# Tuning a nanobody against KstR2

A binder for this site on KstR2, an HTH-type transcriptional repressor from Clostridia, has to cover aromatic and aliphatic side chains spread across several helices while accommodating the polar and charged groups among them. Burying nonpolar surface is generally favorable, but a polar group stripped of water needs a new partner.

Target sequence: MKPQTNRQRQAIATKHKIFSCAVSLFAEKSYENVTVQDICDKAEVSVGAFYHHFKSKENILDEGYRLFDQQSEEAWKNGHPDSPLEAIHFLISGQARSMEDMGAMAALQYFKHQLSSKEKYILNKDRFFYQTIYHAVLEETSAGTLLGDPAAITEDILGITRGMIYDWCLHEGGYALSERTNHALDMILSYYQKQGTN

Starting nanobody (VHH): EVQLVESGGGLVQAGGSLGLSCSASGLTGIFYRMGWYRQAPGKQREFVARIGLSGKADYADTVKGRFTISRDNAKNTVYLQMNSLKPEDTAVYYCSSSTGFGVRYWGQGTLVTVSS

The two are predicted to dock like this:
């Protein structure tokens, strides 16, 4: 965690408050029925304060993944598994649990937004989440414990686990996403281990 | 520097009601669950209720229908409304927060005593 001034801490807290209130409203009402004013009223902030942190209601959805990446990076720095395979599980399980915490309704709105966006942050390879998984996969492929192109393996992991979140949304959050995601990750990694086990 | 501060504990007669609150500060990030656990004398700490960012709640079977968890994201506060209290609800109630990455924080606890 980086050192912060009191002003910086207050700004982060305000951004967090606005985001959290927005997610709650999206879960309670349809996304289309939530206005910026509704969010500001619930968060007890001015509209000016809102626009200081977010460009639009749609930008809240994009910022959610940036905030998730920040949280995942902080968790990583505070303690992560030594094994690259366990590190992949750590990150993917954390994503699944974070989606469970956000709720299927808010997650669904995010995917609907991403499908219509020209710029898709969820696919951005500069993300901490992508880079850290890629480097863990690269370490395992360099060691011969996984066989295949590390970028392709990483895309399979991310694409399949995103697909599981989408399926979970279709089921209105009606099953344990993290348990199903861990099982799927085991299957993906086992496939690439079978190809290369020596 | 994460702090979870419970309040609202006390003595209440069986059949009565009591509200607990927990204020959180210093949390890093926004994807977390808030919840309540309890520990009766001589027993292990047990899950009571938890609530995710969206407001989706889960309850232990022993409290369903009697307890309600809620959260105020503007105040970063979680509440536990306990109705129809029974002597077996007597315990120290702990506020907890956890991330999807397994980072967990605990409050100091607040004592709830339910007299018969």
């Amino acid at each position: 965690m980086k050192p912060q001034t009191n002003r910086q801490r207050q700004a982060i807290a305000t951004k967090h408050k606005i985001f959290s209130c927005a997610v709650s409203l999206f879960a309670e009402k349809s996304y289309e029925n939530v206005t910026v004013q509704d969010i500001c009223d619930k968060a007890e902030v001015s509209v000016g304060a809102f626009y200081h942190h977010f460009k639009s209601k749609e930008n809240i959805l994009d910022e959610g993944y940036r905030l998730f990446d920040q949280q995942s990076e902080e968790a990583w720095k505070n303690g992560h598994p030594d094994s690259p395979l366990e590190a992949i599980h750590f990150l993917i399980s954390g994503q699944a649990r974070s989606m469970e915490d956000m709720g299927a309704m808010a997650a669904l709105q995010y995917f609907k937004h991403q499908l219509s966006s020209k710029e898709k942050y969820i696919l951005n390879k500069d993300r901490f989440f992508y880079q850290t998984i890629y480097h863990a996969v690269l370490e395992e492929t360099s060691a011969g414990t996984l066989l295949g192109d590390p970028a392709a393996i990483t895309e399979d992991i991310l694409g399949i686990t995103r697909g599981m979140i989408y399926d979970w949304c279709l089921h209105e959050g009606g099953y344990a996403l993290s348990e199903r995601t861990n099982h799927a990750l085991d299957m993906i990694l086992s496939y690439y281990q079978k190809q290369g086990t020596n | 520097e994460v702090q979870l501060v419970e309040s609202g504990g006390g003595l209440v007669q069986a059949g009565g009601s009591l509200g607990l609150s927990c204020s959180a500060s210093g949390l890093t990030g926004i994807f977390y669950r808030m919840g309540w656990y309890r520990q009766a004398p001589g027993k292990q700490r047990e899950f009571v209720a938890r609530i995710g960012l969206s407001g989706k709640a889960d309850y232990a079977d022993t409290v369903k229908g009697r307890f309600t968890i809620s959260r105020d994201n503007a105040k970063n506060t979680v509440y536990l409304q306990m109705n129809s209290l029974k002597p077996e609800d007597t315990a120290v109630y702990y506020c907890s927060s956890s991330t999807g990455f397994g980072v967990r924080y605990w409050g100091q606890g607040t004592l709830v005593t339910v007299s018969s």

All structures and effects on binding described here were computed, not measured. Residues are numbered sequentially along each chain, not by an antibody scheme.

In the starting design, the first current lead, the binder's CDR1 laid I30 and F31 against a patch around target F19. Binder R33 formed a salt bridge with target D101, whose backbone was hydrogen-bonded to CDR2. From CDR3, binder F101 reached a hydrophobic cluster including target F68, F90 and L91.

## G100S

Compared with the current lead, G100S was predicted to leave affinity about the same. The binder's glycine, in CDR3, had offered only a backbone hydrogen bond to target R97. Serine kept it, packed against target G94, R97 and S98, and hydrogen-bonded to S98. These additions brought no clear benefit, and the change was not kept.

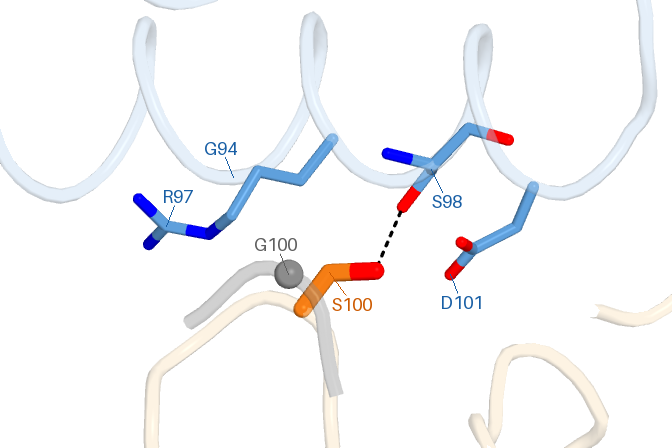
G100S beside target G94, R97, S98 and D101, with the old side chain in gray, the new one in orange and target residues in blue. Each close-up shows one of several predicted models, with close polar atoms joined by dashes; the description keeps to bonds found in a majority of the models.

## G29F

Carrying G29F, the binder was predicted to be much weaker than the current lead. This CDR1 glycine had grazed target H16 and Q71, and phenylalanine merely brushed target S20. Neighboring binder I30 moved from target H16 and L67 to S20 and V23. The ring probably displaced the loop without finding a pocket of its own.

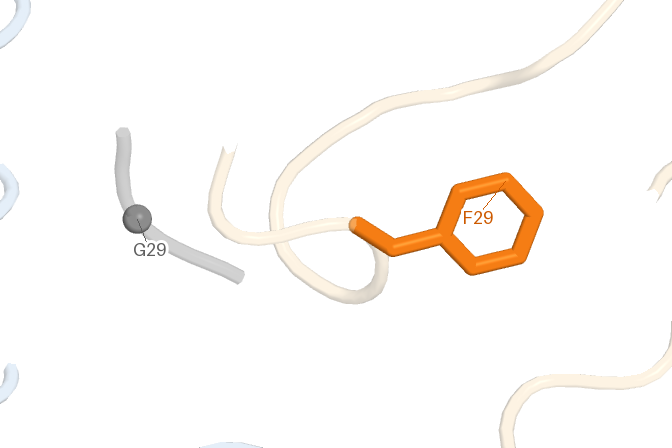
G29F, with the old binder laid onto the new pose and no target residue close enough to draw.

## T28Y

For the T28Y variant, the predicted strength of binding fell. The CDR1 threonine had no steady partner, whereas tyrosine packed against target I12 and H16. However, binder I30 again left target H16 and L67, and binder L53 left target S20. The new contacts seem to have come at the expense of better ones.

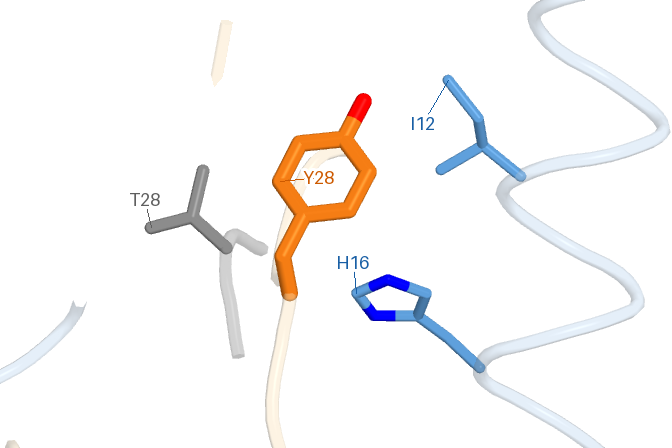
T28Y with target I12 and H16, the old binder laid onto the new pose.

## T28S + F31Y

The computed verdict on T28S + F31Y was likely worse binding. Binder S28 only skimmed target H16. At position 31, phenylalanine had packed against target F19, G64, F68 and M102. Tyrosine hydrogen-bonded to the G64 backbone and reached target Q71 and S98, but lost F19. A hydroxyl may suit this largely nonpolar patch poorly, although the two changes cannot be separated.

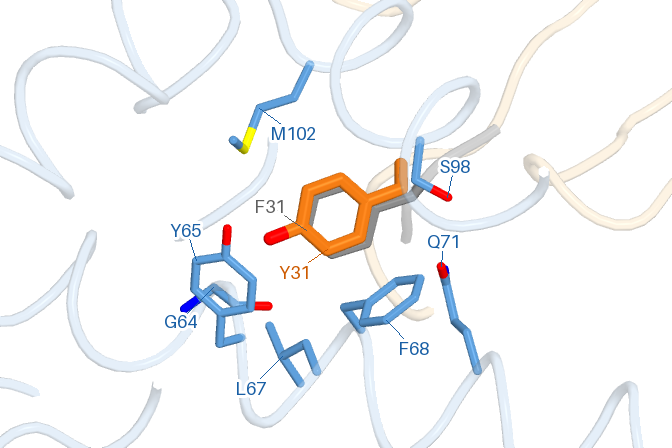
F31Y among target G64, Y65, L67, F68, Q71, S98 and M102.

## R33L + L53T + F101W

Against the current lead, R33L + L53T + F101W ranked lower for predicted binding. Binder L33 still touched target D101 but could not form a salt bridge. In CDR2, T53 kept leucine's packing on target S20 and V23 while losing the backbone hydrogen bond to D101. Binder W101 gained target Q71 and gave up L91. Any of these losses could have mattered.

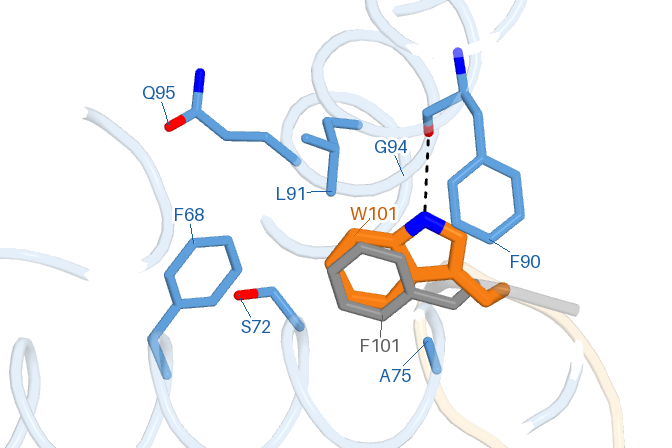
F101W among target F68, S72, A75, F90, L91, G94 and Q95.

## T99D

T99D was predicted to enhance affinity, and this variant became the current lead. The CDR3 threonine had packed against target Q71, which aspartate scarcely reached. Meanwhile, binder F31 gained packing on target L67 and Q71. Aspartate's own contacts do not explain the gain, but it may have let CDR1 settle more closely.

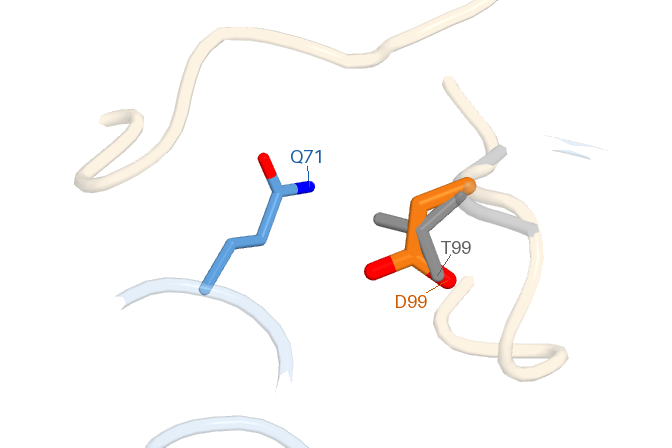
T99D beside target Q71.

## T28Y + L53H + V103W

With T28Y + L53H + V103W, the binder was expected to be far weaker than the current lead. Binder Y28 traded a hydrogen bond that threonine now made with target E74 for packing on I12 and H16. Binder H53 hydrogen-bonded to target S20, and W103 in CDR3 reached target N78. Yet binder I30 lost target H16 and its backbone bond to Q71, while F31 lost target F19. As with T28Y alone, CDR1 appeared to have been pushed out of place.

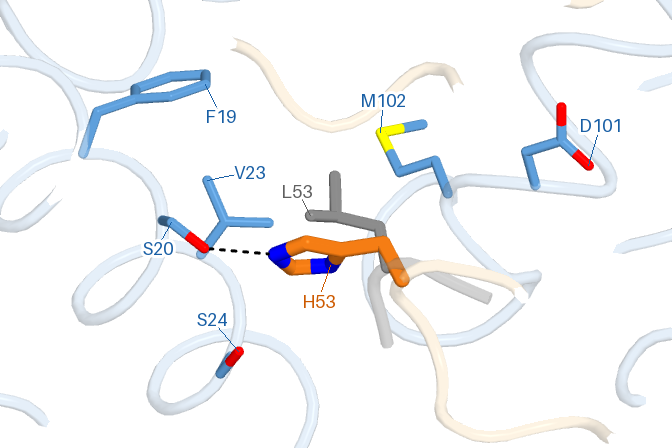
L53H among target F19, S20, V23, S24, D101 and M102.

## T28I + G52L + D99N

For T28I + G52L + D99N, modelled binding weakened. Binder I28 could not keep the hydrogen bond to target E74. In CDR2, L52 packed against target D101, which glycine had only grazed, while binder N99 made just slight contacts. Binder F31 lost target F19, L67 and F68, a plausible cause that cannot be traced to one change.

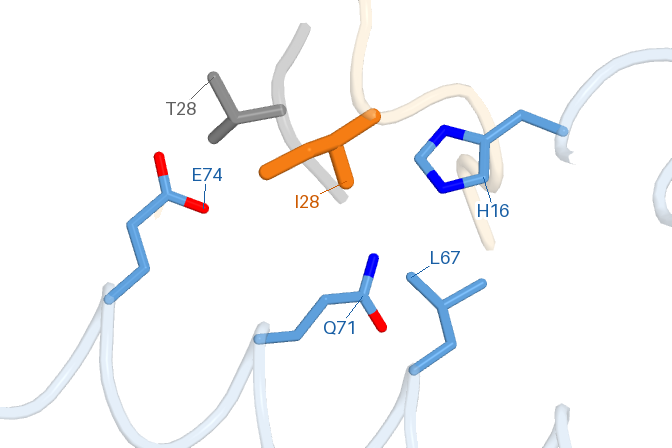
T28I near target H16, L67, Q71 and E74.

## I30V + G100S

The prediction for I30V + G100S was better binding, and both changes were carried forward. Valine, one carbon smaller than isoleucine, kept the packing on target H16, F19 and L67 and the backbone bond to Q71. Binder S100 added packing on target G94 and a hydrogen bond to S98. Since G100S had been neutral in the starting design, the gain might reflect valine, the pairing, or serine acting alongside binder D99.

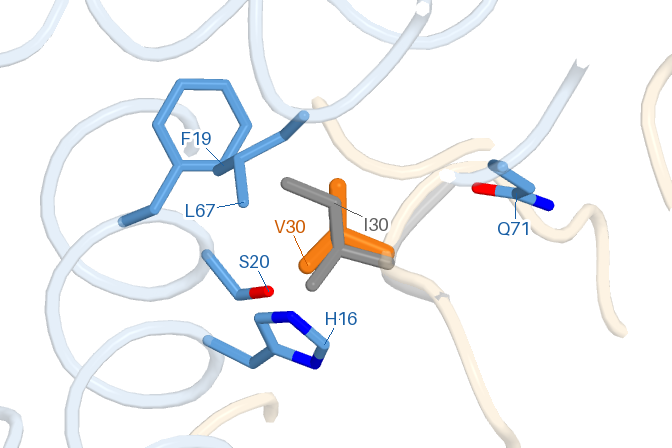
I30V among target H16, F19, S20, L67 and Q71.

## F31E + L53W + G102S

Set against the current lead, F31E + L53W + G102S ranked far lower for predicted binding. The variant could not be placed reliably, so its contacts are unknown. Glutamate put a charge where binder F31 had met target F19, L67 and F68, and tryptophan added bulk where L53 had fitted against target S20 and V23. Either could be disruptive, as could replacing CDR3's flexible G102, which had skimmed target R97.

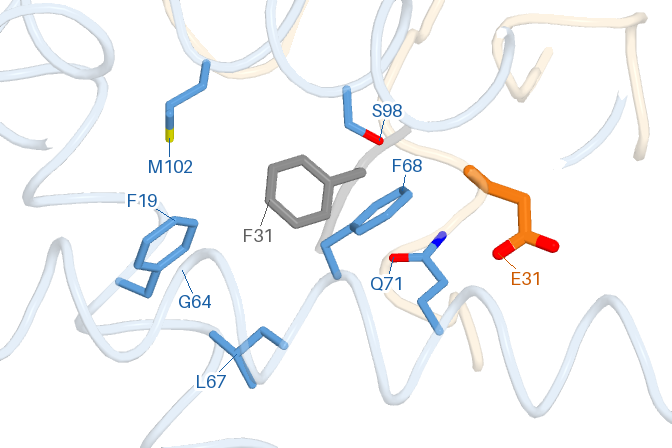
F31E laid onto the earlier design's pose, among target F19, G64, L67, F68, Q71, S98 and M102.

## R33T + G52K + G55L

R33T + G52K + G55L was predicted to raise affinity, and all three changes entered the current lead. Binder R33 had by now formed salt bridges with target E100 and D101. Threonine replaced these with a hydrogen bond to D101, which also gained packing from binder K52 and a backbone bond from Y32. In CDR2, L55 reached target S24 and E28, where glycine had made no steady contact. The salt bridges were thus dispensable in this combination, though no single change can take the credit.

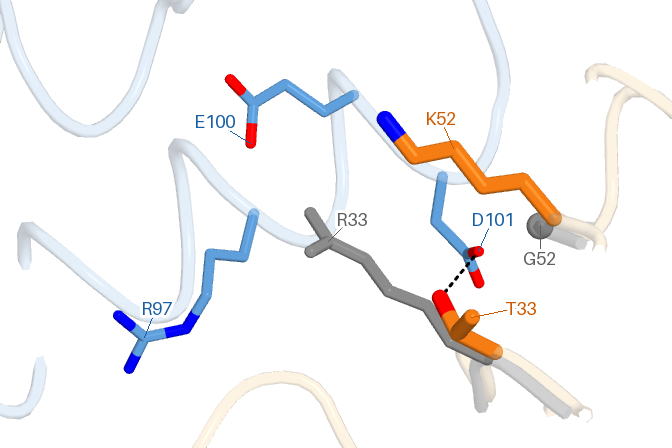
R33T and G52K near target R97, E100 and D101.

## V30I + S100G

Carrying V30I + S100G, the binder was predicted to be weaker than the current lead. Isoleucine made the same contacts as valine, while glycine kept the backbone bond to target R97 but lost serine's packing and its hydrogen bond to target S98. This reversal supported the value of the binder's V30 and S100 as a pair, without separating them.

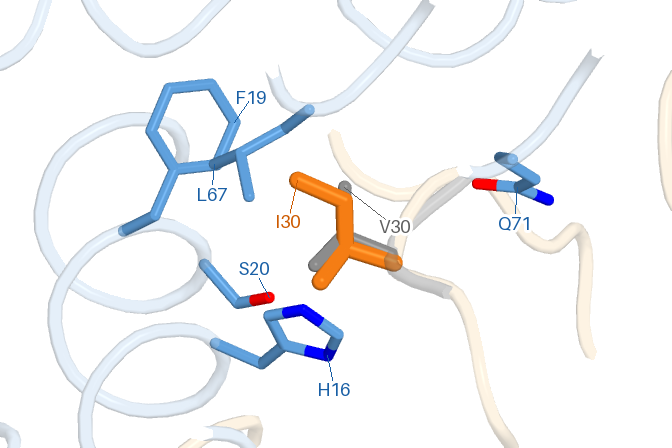
V30I among target H16, F19, S20, L67 and Q71.

## K52Y

With K52Y, the predicted strength of binding held about steady, and lysine stayed in the current lead. Both side chains packed against target D101. Since a neutral ring served about as well, the binder's positive charge here was probably not essential, even beside an aspartate.

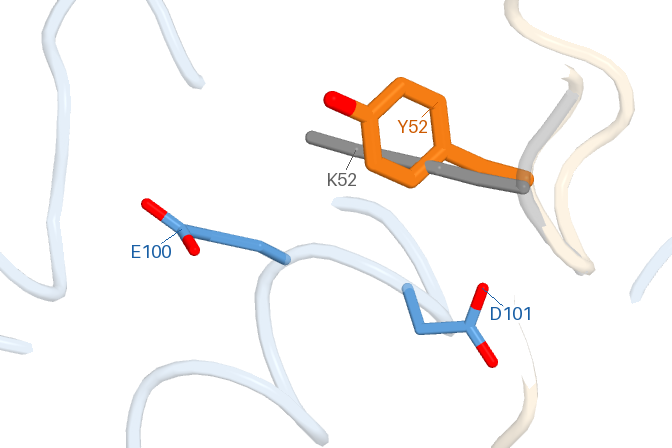
K52Y beside target E100 and D101.

## K52L + L53F + S100Y

The outlook for K52L + L53F + S100Y was much worse predicted binding. Binder L52 still packed against target D101, but F53 shifted from target V23 toward F19 and M102 and lost leucine's backbone bonds to D101. Binder Y100 hydrogen-bonded to target D101 instead of S98. Elsewhere, binder V30 lost target L67, and L55 lost target E28. Two added rings may have crowded the interface.

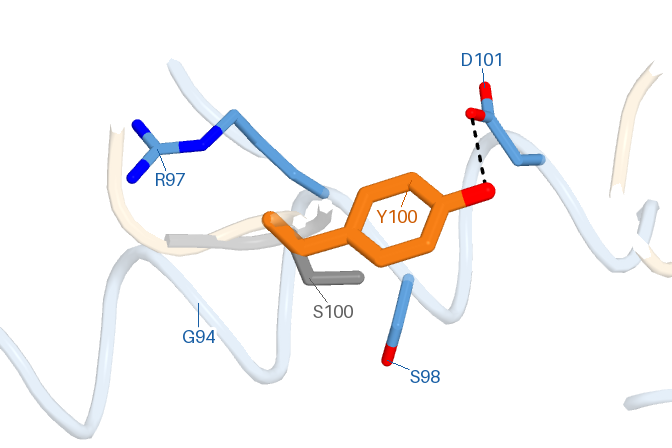
S100Y among target G94, R97, S98 and D101.

## T28V + V30I

Relative to the current lead, T28V + V30I ranked lower for predicted binding. Binder V28 packed against target E74, which threonine only grazed in this lead, and I30 matched valine's contacts. A nonpolar group beside a carboxylate may be unfavorable, but the contacts offer no clear explanation.

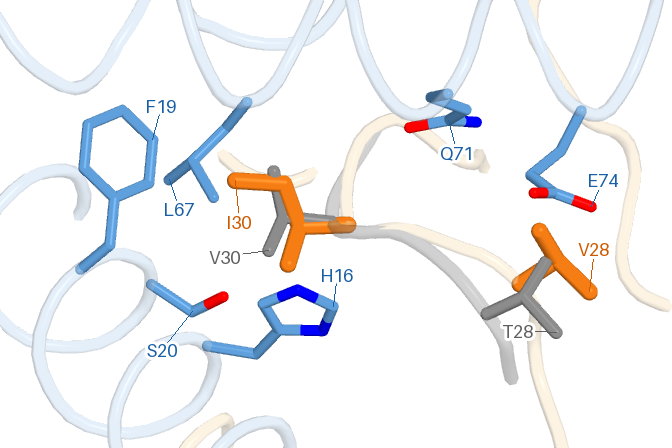
V30I and T28V near target H16, F19, S20, L67, Q71 and E74.

## T28I + V30I

T28I + V30I was predicted to reduce affinity. Binder I28 likewise packed against target E74, and position 30 kept its partners. Every variant that restored I30 fared worse, which hints at a preference for valine, but each also carried a second change.

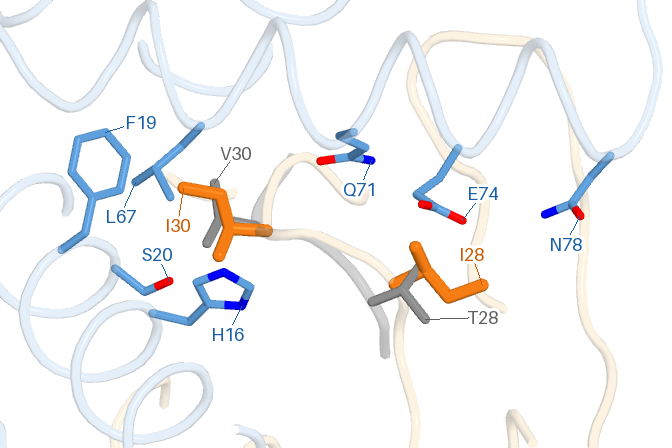
V30I and T28I near target H16, F19, S20, L67, Q71, E74 and N78.

## K52I + S100G

Bearing K52I + S100G, the binder was predicted to be far weaker than the current lead, and no dependable pose emerged. Glycine removed the binder side chain that had engaged target G94, R97 and S98. Isoleucine, branched close to the backbone, may also have fitted poorly where lysine had lain against target D101. Neither explanation could be checked without a pose.

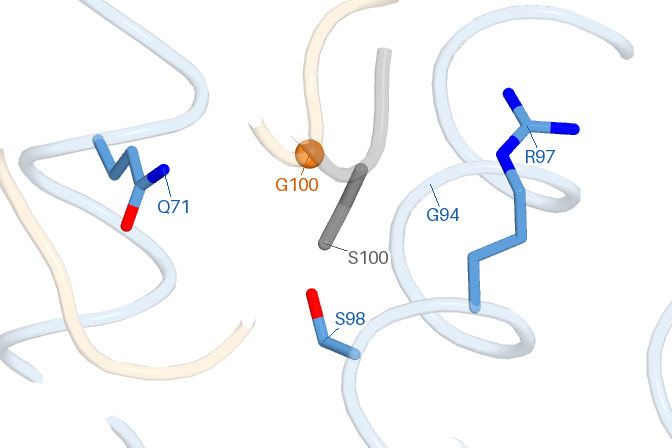
S100G laid onto the earlier design's pose, near target Q71, G94, R97 and S98.

## The resulting design

The best design overall was the R33T + G52K + G55L variant, which also inherited T99D, I30V and G100S. Its predicted binding was far better than the starting design's, and its interface was modelled with confidence.

Final sequence: EVQLVESGGGLVQAGGSLGLSCSASGLTGVFYTMGWYRQAPGKQREFVARIKLSLKADYADTVKGRFTISRDNAKNTVYLQMNSLKPEDTAVYYCSSSDSFGVRYWGQGTLVTVSS

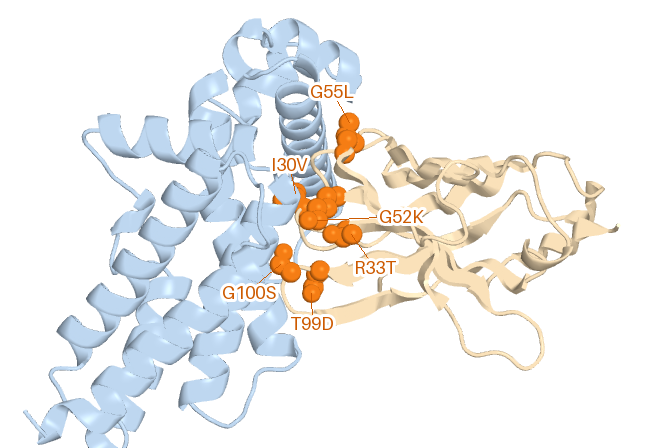
The final complex, with the target in pale blue, the binder in pale orange and side chains that differ from the start as orange spheres.

## What this target wants from a binder

The predictions favor a compact hydrophobic pair in CDR1: V30 against target H16, F19 and L67, and F31 against target F19, L67, F68 and M102, both with backbone bonds to target Q71. In CDR3, they favor aspartate at 99, a small hydroxyl side chain at 100 for target S98, and phenylalanine at 101 in the cluster around target F68, F90 and L91.

Around target D101, the favored arrangement combines a hydrogen bond from binder T33, backbone bonds from Y32, L53 and S54, and packing from lysine or tyrosine at 52. Leucines at 53 and 55 cover the target from S20 to E28, and framework N73 adds contact at target S20 and C21.

The clearest thing to avoid is aromatic bulk at binder positions 28 and 29. Replacements of F31, L53 and F101 also fared poorly, though only in combination with other changes. Across these predictions, new contacts were seldom worth shifting CDR1 away from its hydrophobic patch.